Biochemist: The target is a NIPSNAP domain-containing protein from Nonomuraea: MAAIAATPFVLMYAAAMAPQWITDHRLASLENRALKHPLPPGTTFGGSEPQGPVTGDSGDCWAGFAFSLRTERPPEEIKRYYEAAPFMRTDAHFFELSVSALQESADHVSVAVDTISSGTGDLRCW

The starting antibody Fv is: VH: QVQLVQSGAEVKKPGASVKVSCKASGYTFTDYEIHWVRQAPGQGLEWMGYIDPEDGYTKYNEKFRGKATMTSDTSASTAYMELSSLRSDDTAVYYCARIGDQDPGLAYWGQGTTVTVSS VL: DIVMTQSPSTLSASVGDRVTITCKASQGIFLYLAWYQQKPGKAPKLLISDATKLQSGVPSRFSGSGSGTEFTLTISSLQPDDFATYFCQQFDDTPWTFGQGTKLEIK

Predicted complex (target, then binder):
């Protein structure tokens, strides 16, 4: 009963949604590693932003996340810190991966990680 | 308590290969990369690269690309480093290490595995 | 590759002495430097990360200073347990690189 009722719908749904689930998993995994990575010197965590939408053009998926740091370190130092971190792996699942850091206030710096991947089959990227 | 325990000493002839293991405990193995560091007798420390157990991603110091192959077995919480085509100048102590919880310095080290290559 | 140069290569000192070990990077590395102590037959022990942050369980007589290209490890009053080899290491860019080491010997 359950096998007969579930099999064609589950397979069709999984085939359509699997690329999206893979994209979401890869981004979540990257964000988790970034947030668990030790903070720069003299820095405390200021909060994370919700992930932005996965979008794209011609099959290239663009996605990212951001978090805030309470710090007196300048943005270029913060940017360099995360660029050098082991979890920044441009040749794994992402063909391009970039970090930016912006002064948000006198004592807060925003860190954004932006990713580009291709060939995923994720429909949000078309 | 984070602990890295490495396999025992190895004596090999030139041209052979060796696979060193590093078993991790006391933390979630896939949350951190495992770094490998070598120390030739009477010499300093050399960073060889790392493996990320999350998905098997590796980054090698280019000096060791083609010599070292890093892998991991998530179900065993174990990282491996294989050295191929051994030469006498591959004689060294090989360490695995992990970054600290609060700082990116290498806070946790295996006890080291001595690999001796001699004819 | 970022070259880390330590000085001196060997340092002889007595218990109670203040000693200073210097590490110079071939380019700016901000604060992204660690100091390690290694005794014969043992794995390195992390003393200081982020140039100045003393690790848990490390005696307060150890301190680190510097930023950019020049860094210093200072032991304010040597104890018998402090005779070892010391390494600096940068983590600003891959490959991560170590200084050649400073052997601290008893006089």
């Amino acid at each position: 009963m359950a096998a007969i009722a579930a099999t064609p719908f589950v397979l069709m749904y999984a085939a359509a949604m699997a690329p999206q689930w893979i994209t979401d998993h890869r981004l979540a995994s990257l964000e988790n590693r970034a947030l668990k990575h030790p903070l720069p010197p003299g820095t405390t965590f200021g909060g994370s932003e919700p992930q932005g939408p996965v979008t794209g053009d011609s099959g290239d998926c663009w996605a990212g996340f951001a978090f805030s740091l309470r710090t007196e370190r300048p943005p270029e130092e913060i940017k360099r810190y995360y660029e050098a971190a082991p979890f920044m792996r441009t040749d794994a699942h992402f063909f391009e991966l970039s970090v930016s850091a912006l002064q948000e206030s006198a004592d807060h710096v925003s860190v954004a990680v932006d990713t580009i991947s291709s060939g995923t089959g994720d429909l949000r990227c078309w | 308590q984070v602990q890295l325990v490495q396999s025992g000493a190895e004596v090999k002839k030139p041209g052979a290969s060796v696979k060193v293991s590093c078993k991790a405990s006391g933390y979630t193995f896939t949350d951190y990369e495992i770094h490998w560091v070598r120390q030739a007798p009477g010499q300093g420390l050399e960073w060889m690269g790392y493996i990320d157990p999350e998905d098997g991603y590796t980054k090698y110091n280019e000096k060791f690309r083609g010599k070292a192959t890093m892998t991991s077995d998530t179900s065993a919480s174990t990282a491996y480093m294989e050295l191929s085509s051994l030469r006498s100048d591959d004689t060294a102590v090989y360490y695995c290490a992990r970054i600290g919880d609060q700082d990116p310095g290498l806070a946790y080290w295996g006890q080291g595995t001595t690999v001796t290559v001699s004819s | 590759d970022i070259v880390m140069t330590q000085s001196p290569s060997t340092l002889s000192a007595s218990v109670g002495d203040r000693v200073t070990i210097t590490c110079k990077a071939s380019q700016g590395i901000f604060l992204y430097l660690a100091w390690y102590q290694q005794k014969p037959g043992k794995a390195p022990k992390l003393l200081i990360s982020d140039a100045t942050k003393l690790q848990s369980g490390v005696p307060s007589r150890f301190s680190g200073s510097g930023s950019g290209t020049e860094f210093t490890l200072t032991i304010s009053s040597l104890q018998p347990d402090d005779f070892a080899t010391y390494f600096c290491q940068q983590f600003d860019d891959t490959p991560w690189t170590f200084g050649q080491g400073t052997k601290l010997e008893i006089k």

Structural biologist: All structures and binding effects here are computed predictions, not experimental measurements.

Biochemist: Take H:D103->S in CDR-H3, numbering each chain sequentially, with H: for heavy, L: for light and no prefix for the target. Would it disrupt binding?

Structural biologist: No, it enhances predicted binding, and this variant becomes the template. Both aspartate and serine only graze the target's loop residue P38, so local contacts don't explain the gain. Elsewhere, R80 gains a backbone hydrogen bond with L:D92 and a salt bridge with L:D93.

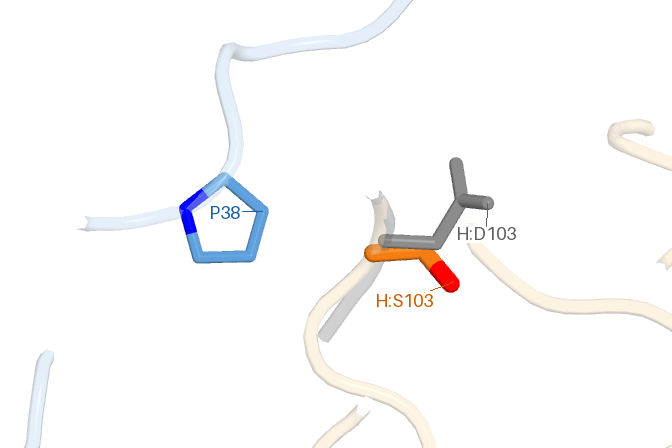
H:D103->S beside P38, with the old side chain gray, the new one orange and the target blue. Only one of the repeated predictions is pictured each time, with dashes for its possible hydrogen bonds; the text counts only contacts that most of the models share.

Biochemist: Would a variant with H:Y57->I in CDR-H2 and H:S103->T bind better or worse than the template?

Structural biologist: Worse, by prediction, so neither is kept. Isoleucine still lies against R89 and D91 but cannot make tyrosine's hydrogen bond to D91, while threonine hardly reaches P38. A backbone hydrogen bond forms between H:T30 and R33, and the one between L:D92 and R80 goes. Either substitution could be responsible.

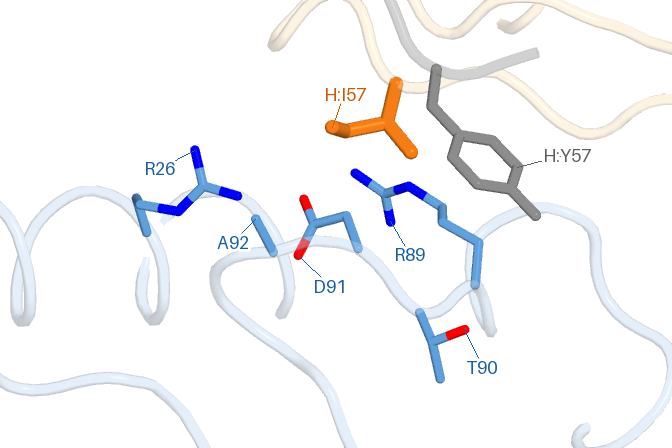
H:Y57->I with R89, D91 and neighboring target residues.

Biochemist: Imagine the template with only H:P104->V in CDR-H3 and L:Y32->F in CDR-L1. How would its affinity compare?

Structural biologist: Predicted affinity is higher, and both are carried forward. Valine, like proline, rests on the helical residue Y81. Phenylalanine gives up tyrosine's hydrogen bond to the E77 backbone but sits against E77 and R80 as well as Y81. Nonpolar packing may suit this helix, though neither substitution can be credited alone. Meanwhile, H:Y57 loses its packing with D91, and L:W96 with P86.

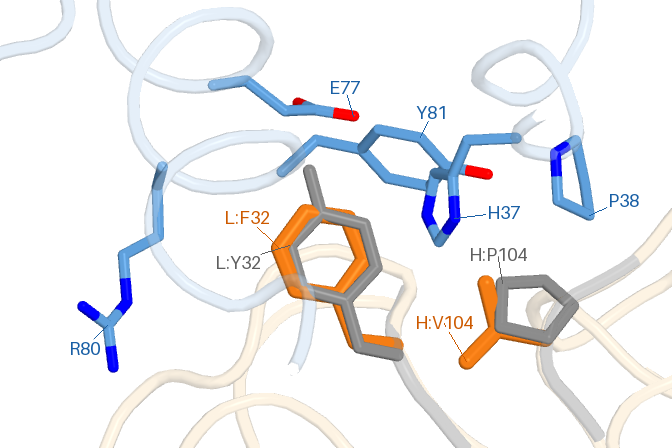
L:Y32->F and H:P104->V among H37, P38, E77, R80 and Y81.

Biochemist: Would L:L31->F, in CDR-L1, disrupt binding?

Structural biologist: No, modelled binding improves, and the template takes this substitution too. Leucine contacts just P41, whereas phenylalanine spans loop residues P40, P41 and R73 and helical E77 and Y81. The broad ring probably fills the space between them, and prolines make good partners for aromatic faces. Elsewhere, H:D55 gains a salt bridge to R26, L:D93 loses its bridge to R80, and L:F32 leaves E77.

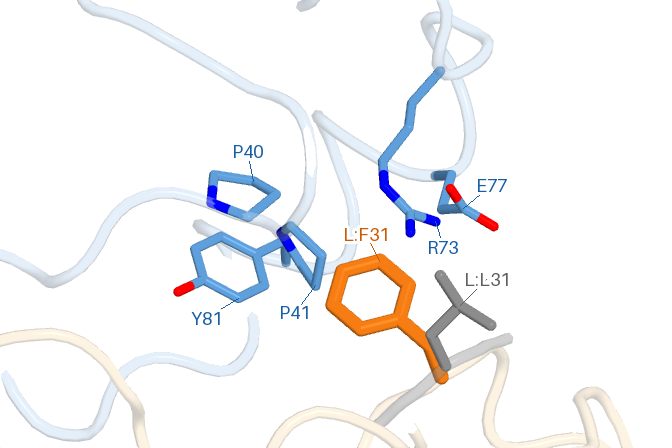
L:L31->F with P40, P41, R73, E77 and Y81.

Biochemist: Would the H:E33->D variant, in CDR-H1, bind better or worse?

Structural biologist: Neither; the prediction is about the same, so the template stays. The shorter acid keeps the salt bridge to R33, on a target helix, but no longer reaches P86. New hydrogen bonds, from the H:T30 backbone to R33 and from H:E54 to H25, may compensate.

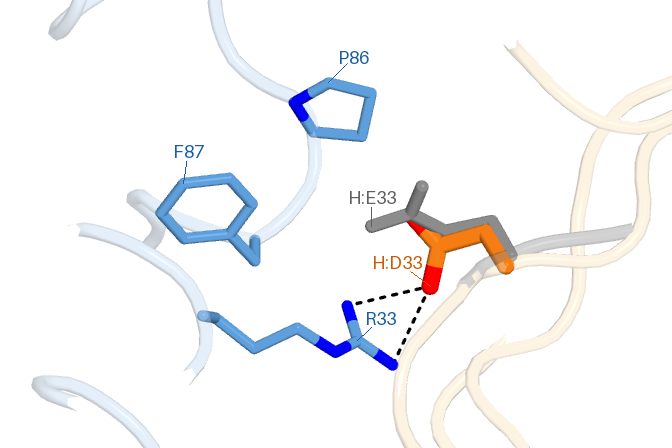
H:E33->D near R33, P86 and F87.

Biochemist: Suppose the only difference is L:F30->Y, in CDR-L1. How would affinity compare?

Structural biologist: Computed affinity is roughly unchanged, and phenylalanine stays. Either ring lies against E77 and R80, and the added hydroxyl finds no partner on the target. The salt bridge between L:D93 and R80 returns without evident benefit.

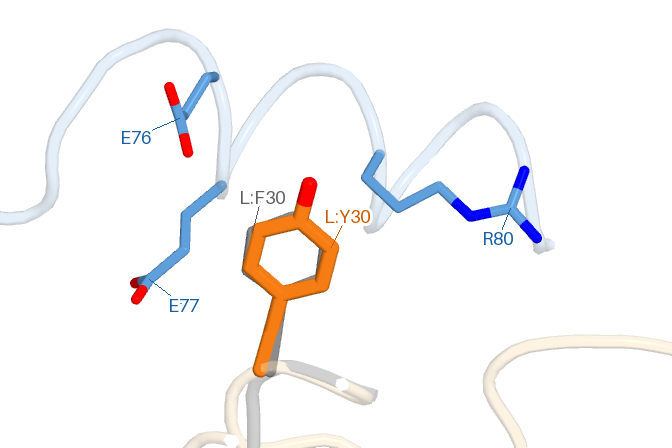
L:F30->Y alongside E76, E77 and R80.

Biochemist: Would H:E33->F disrupt binding?

Structural biologist: No, predicted binding looks undisturbed, though the variant isn't adopted. Phenylalanine gives up the R33 salt bridge and leans on P86 and F87, while H:E54 pairs with R33 instead. Among other shifts, H:Y50 loses its hydrogen bond to the P86 backbone. Extra packing and a substitute acid plausibly offset the losses.

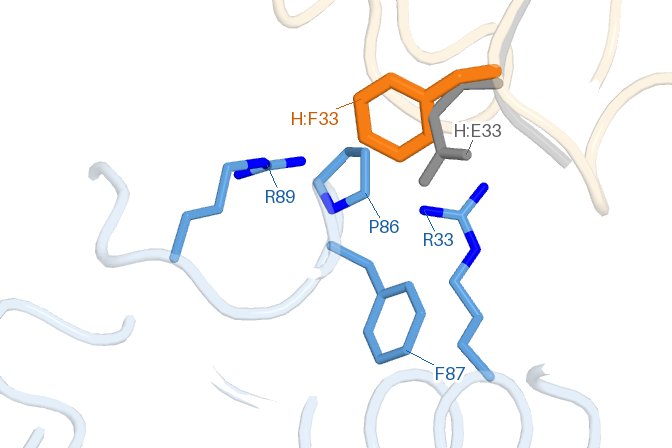
H:E33->F with R33, P86, F87 and R89.

Biochemist: Would H:S103->T together with L:D92->K, in CDR-L3, bind better or worse?

Structural biologist: Worse than the template in the prediction, so both are dropped. Aspartate holds R80 through a salt bridge and a backbone hydrogen bond; lysine makes neither and merely brushes A84. Threonine again skims P38. Reversing the charge near an arginine is the likelier cause, but H:S103->T was also in the earlier unfavorable pair and can't be cleared.

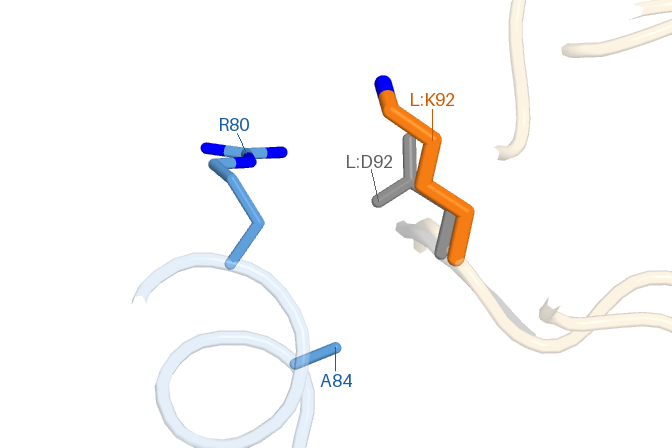
L:D92->K near R80 and A84.

Biochemist: Picture the template with just L:F32->R. How would its affinity compare?

Structural biologist: Predicted affinity is far lower, so phenylalanine remains. Arginine still contacts R80 and Y81 and even hydrogen-bonds to the E77 backbone, but it puts a positive charge close to R80. Repulsion, perhaps with the cost of shielding that charge from water, probably outweighs the new bond.

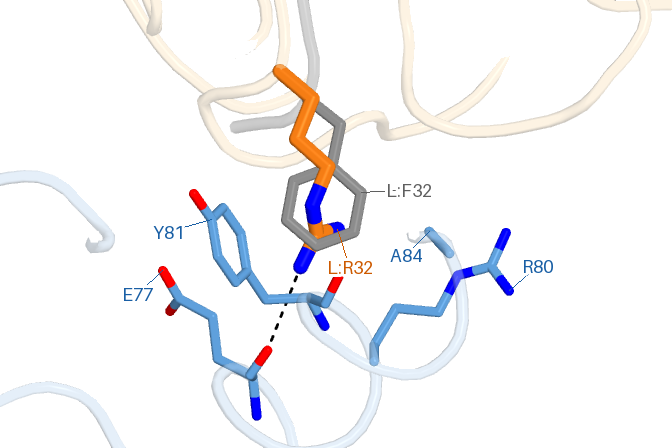
L:F32->R with E77, R80, Y81 and A84.

Biochemist: Would L:D50->S, in CDR-L2, disrupt binding?

Structural biologist: No, it looks undisturbed in the model, and the template is unchanged. Both side chains touch P41. The aspartate has no salt bridge to the target, which may be why its charge is dispensable.

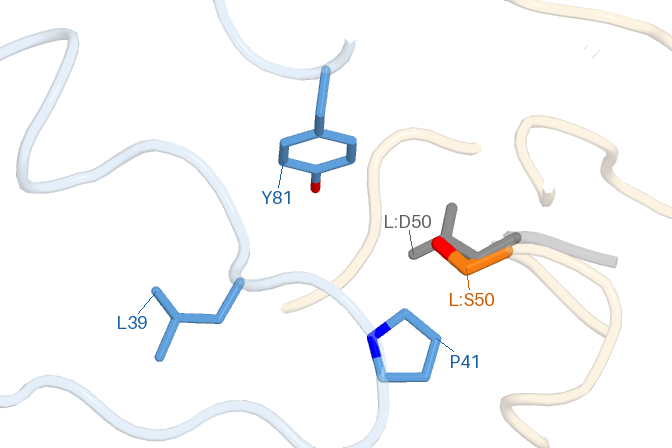
L:D50->S near L39, P41 and Y81.

Biochemist: Would a variant with H:E33->Q and H:Y57->D bind better or worse?

Structural biologist: It is expected to bind worse and is set aside. Glutamine contacts P86 and F87 but loses the R33 salt bridge. Aspartate meets T90 where tyrosine lay against R89, and the bridges from H:D52 to R89 and H:D55 to R26 disappear. Since phenylalanine at H:33 was tolerated without a charge, I suspect H:Y57->D, which removes a ring and adds acid to an already acidic loop, but it isn't isolated.

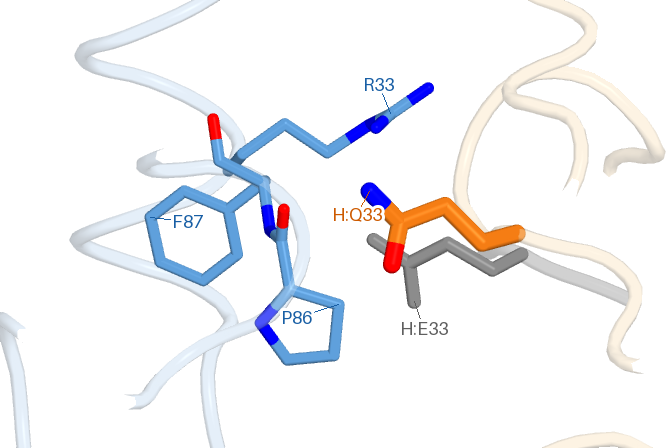
H:E33->Q beside R33, P86 and F87.

Biochemist: Imagine changing only H:V104->I and L:F30->V. How would affinity compare?

Structural biologist: Modelled affinity is lower, so the template stands. Isoleucine reaches H37 and P38 in addition to Y81, and valine keeps phenylalanine's partners, E77 and R80. The backbone hydrogen bond to R80 moves from L:D92 to L:G28. These contacts don't explain the decline or show which substitution causes it.

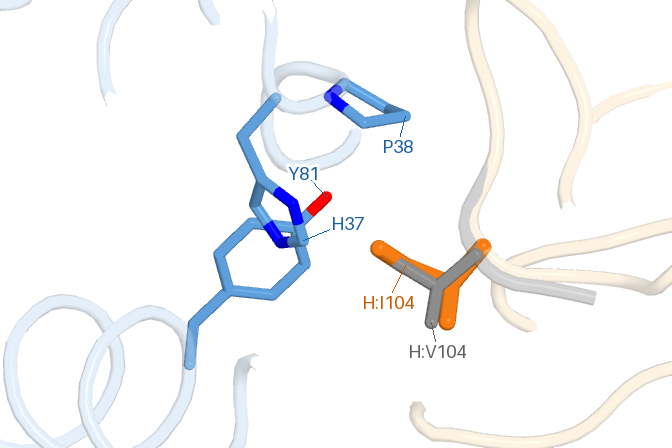
H:V104->I with H37, P38 and Y81.

Biochemist: Would L:F32->L disrupt binding?

Structural biologist: No, computed binding holds steady, and the template is retained. Leucine keeps the Y81 contact but loses R80. Among shifts in the heavy chain, H:E33 loses its bridge to R33, and H:V104 meets P38. Given the arginine result, an uncharged, nonpolar side chain against Y81 seems to matter more than a ring.

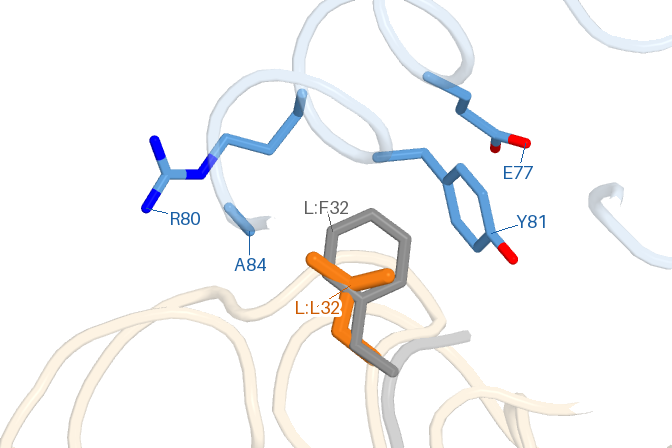
L:F32->L among E77, R80, Y81 and A84.

Biochemist: Would the L:F30->L variant bind better or worse?

Structural biologist: Neither; it is predicted to be about the same and isn't kept. Leucine also covers E77 and R80, although L:F31 slips away from P40 and E77. The R80 hydrogen bond again moves from the L:D92 backbone to that of L:G28, suggesting that this switch alone costs little.

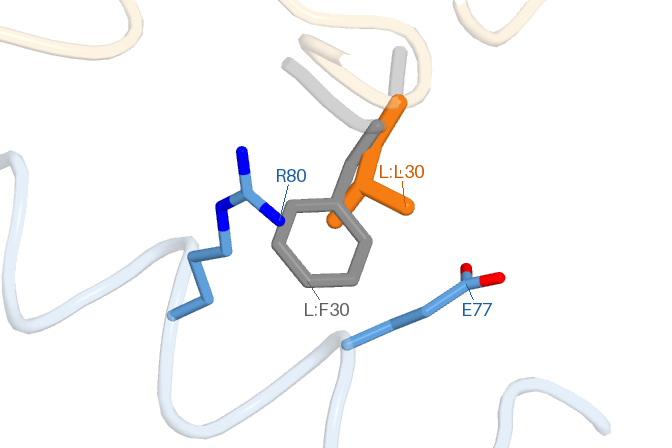
L:F30->L next to E77 and R80.

Biochemist: If the only change is H:Y57->F, how would affinity compare?

Structural biologist: Expected affinity is comparable, so tyrosine stays. Both rings rest against R89, and L:D93 regains its bridge to R80. In this template the hydroxyl makes no hydrogen bond to the target, so the ring is probably the useful part.

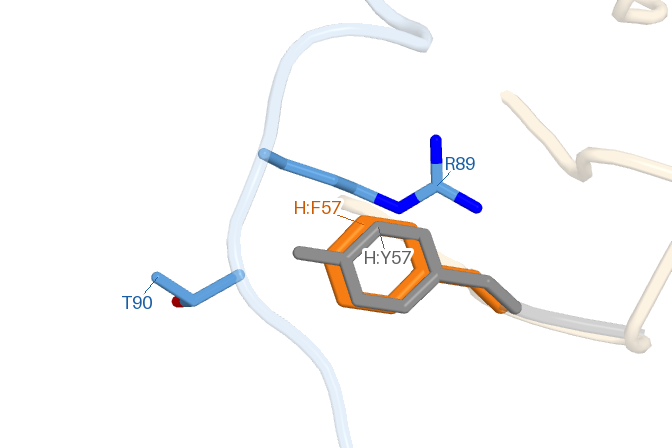
H:Y57->F beside R89 and T90.

Biochemist: Would H:T30->W, in CDR-H1, disrupt binding?

Structural biologist: No, predicted binding is much the same, and threonine is retained. Either residue makes only glancing contact with R33, so the bulky ring is probably accommodated at the rim. The bridge from L:D93 to R80 appears here too, again with no clear effect.

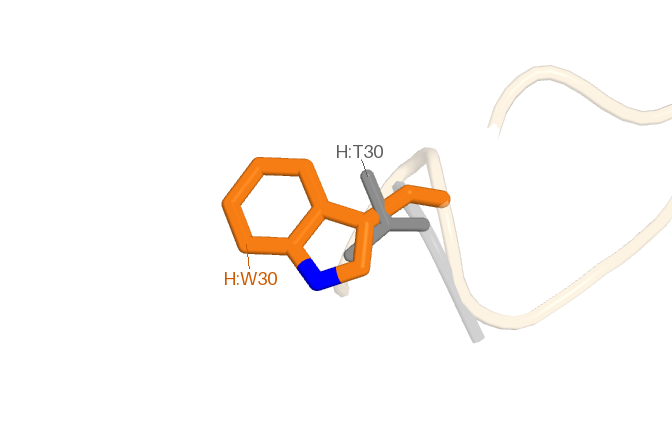
H:T30->W, with no target residue close enough to be drawn.

Biochemist: Would a variant with L:F30->H and L:D92->W bind better or worse?

Structural biologist: Far worse, according to the prediction, and neither is kept. Histidine contacts and hydrogen-bonds to E77 but loses R80. Tryptophan lies against R80 and preserves the backbone hydrogen bond, but not the salt bridge; H:D55 also loses its bridge to R26. Both variants lacking L:D92 fare poorly, which points to its charge, though each carries another substitution.

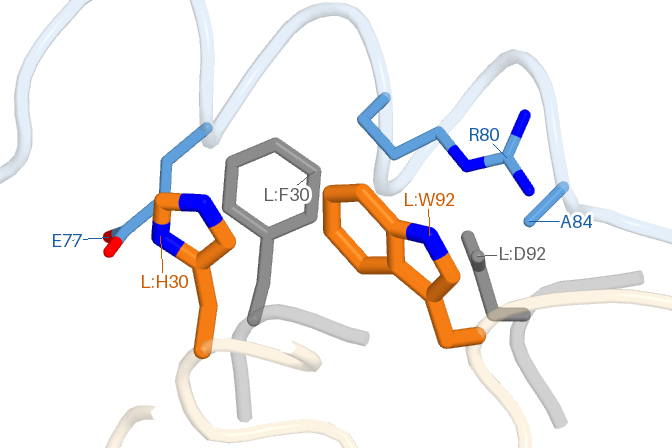
L:D92->W and L:F30->H with E77, R80 and A84.

Biochemist: Which design ranks best overall?

Structural biologist: The template carrying H:D103->S, H:P104->V, L:L31->F and L:Y32->F, which is predicted to bind far better than the start, with a confidently modelled interface. Its sequence is: VH: QVQLVQSGAEVKKPGASVKVSCKASGYTFTDYEIHWVRQAPGQGLEWMGYIDPEDGYTKYNEKFRGKATMTSDTSASTAYMELSSLRSDDTAVYYCARIGDQSVGLAYWGQGTTVTVSS VL: DIVMTQSPSTLSASVGDRVTITCKASQGIFFFLAWYQQKPGKAPKLLISDATKLQSGVPSRFSGSGSGTEFTLTISSLQPDDFATYFCQQFDDTPWTFGQGTKLEIK

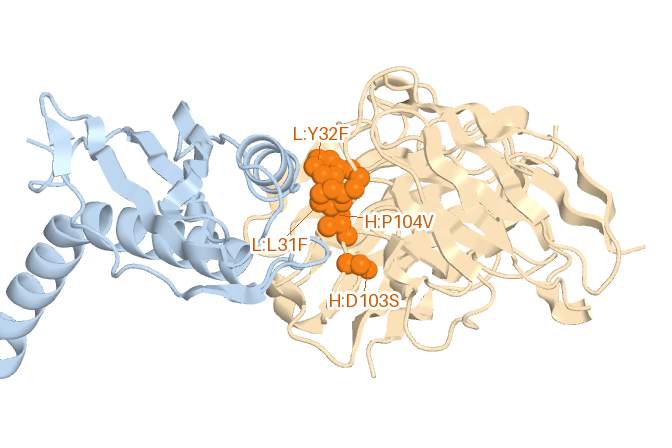
The whole final complex, with the target pale blue, the binder pale orange and side chains that differ from the start as orange spheres.

Biochemist: What does this target want from a binder?

Structural biologist: The predictions favor nonpolar packing around P41 and Y81: phenylalanine at L:31, phenylalanine or leucine at L:32, and valine at H:104, whose separate contribution is unknown. They also favor serine over aspartate at H:103.

Around that patch, the best model meets basic target residues with acids. L:D92 pairs with R80, while H:D31, H:D52 and H:D55, none of them varied, together engage K36, R33, R89 and R26. An aromatic ring at H:57 appears to suit R89. There is latitude at L:30 for phenylalanine, tyrosine or leucine, and at H:33 for glutamate, aspartate or phenylalanine; L:50 and H:30 also tolerate the substitutions tried.

The predictions argue most clearly against positive charge beside R80. More tentatively, they disfavor removing the acid at L:92 or the ring at H:57, and they leave threonine at H:103 under suspicion.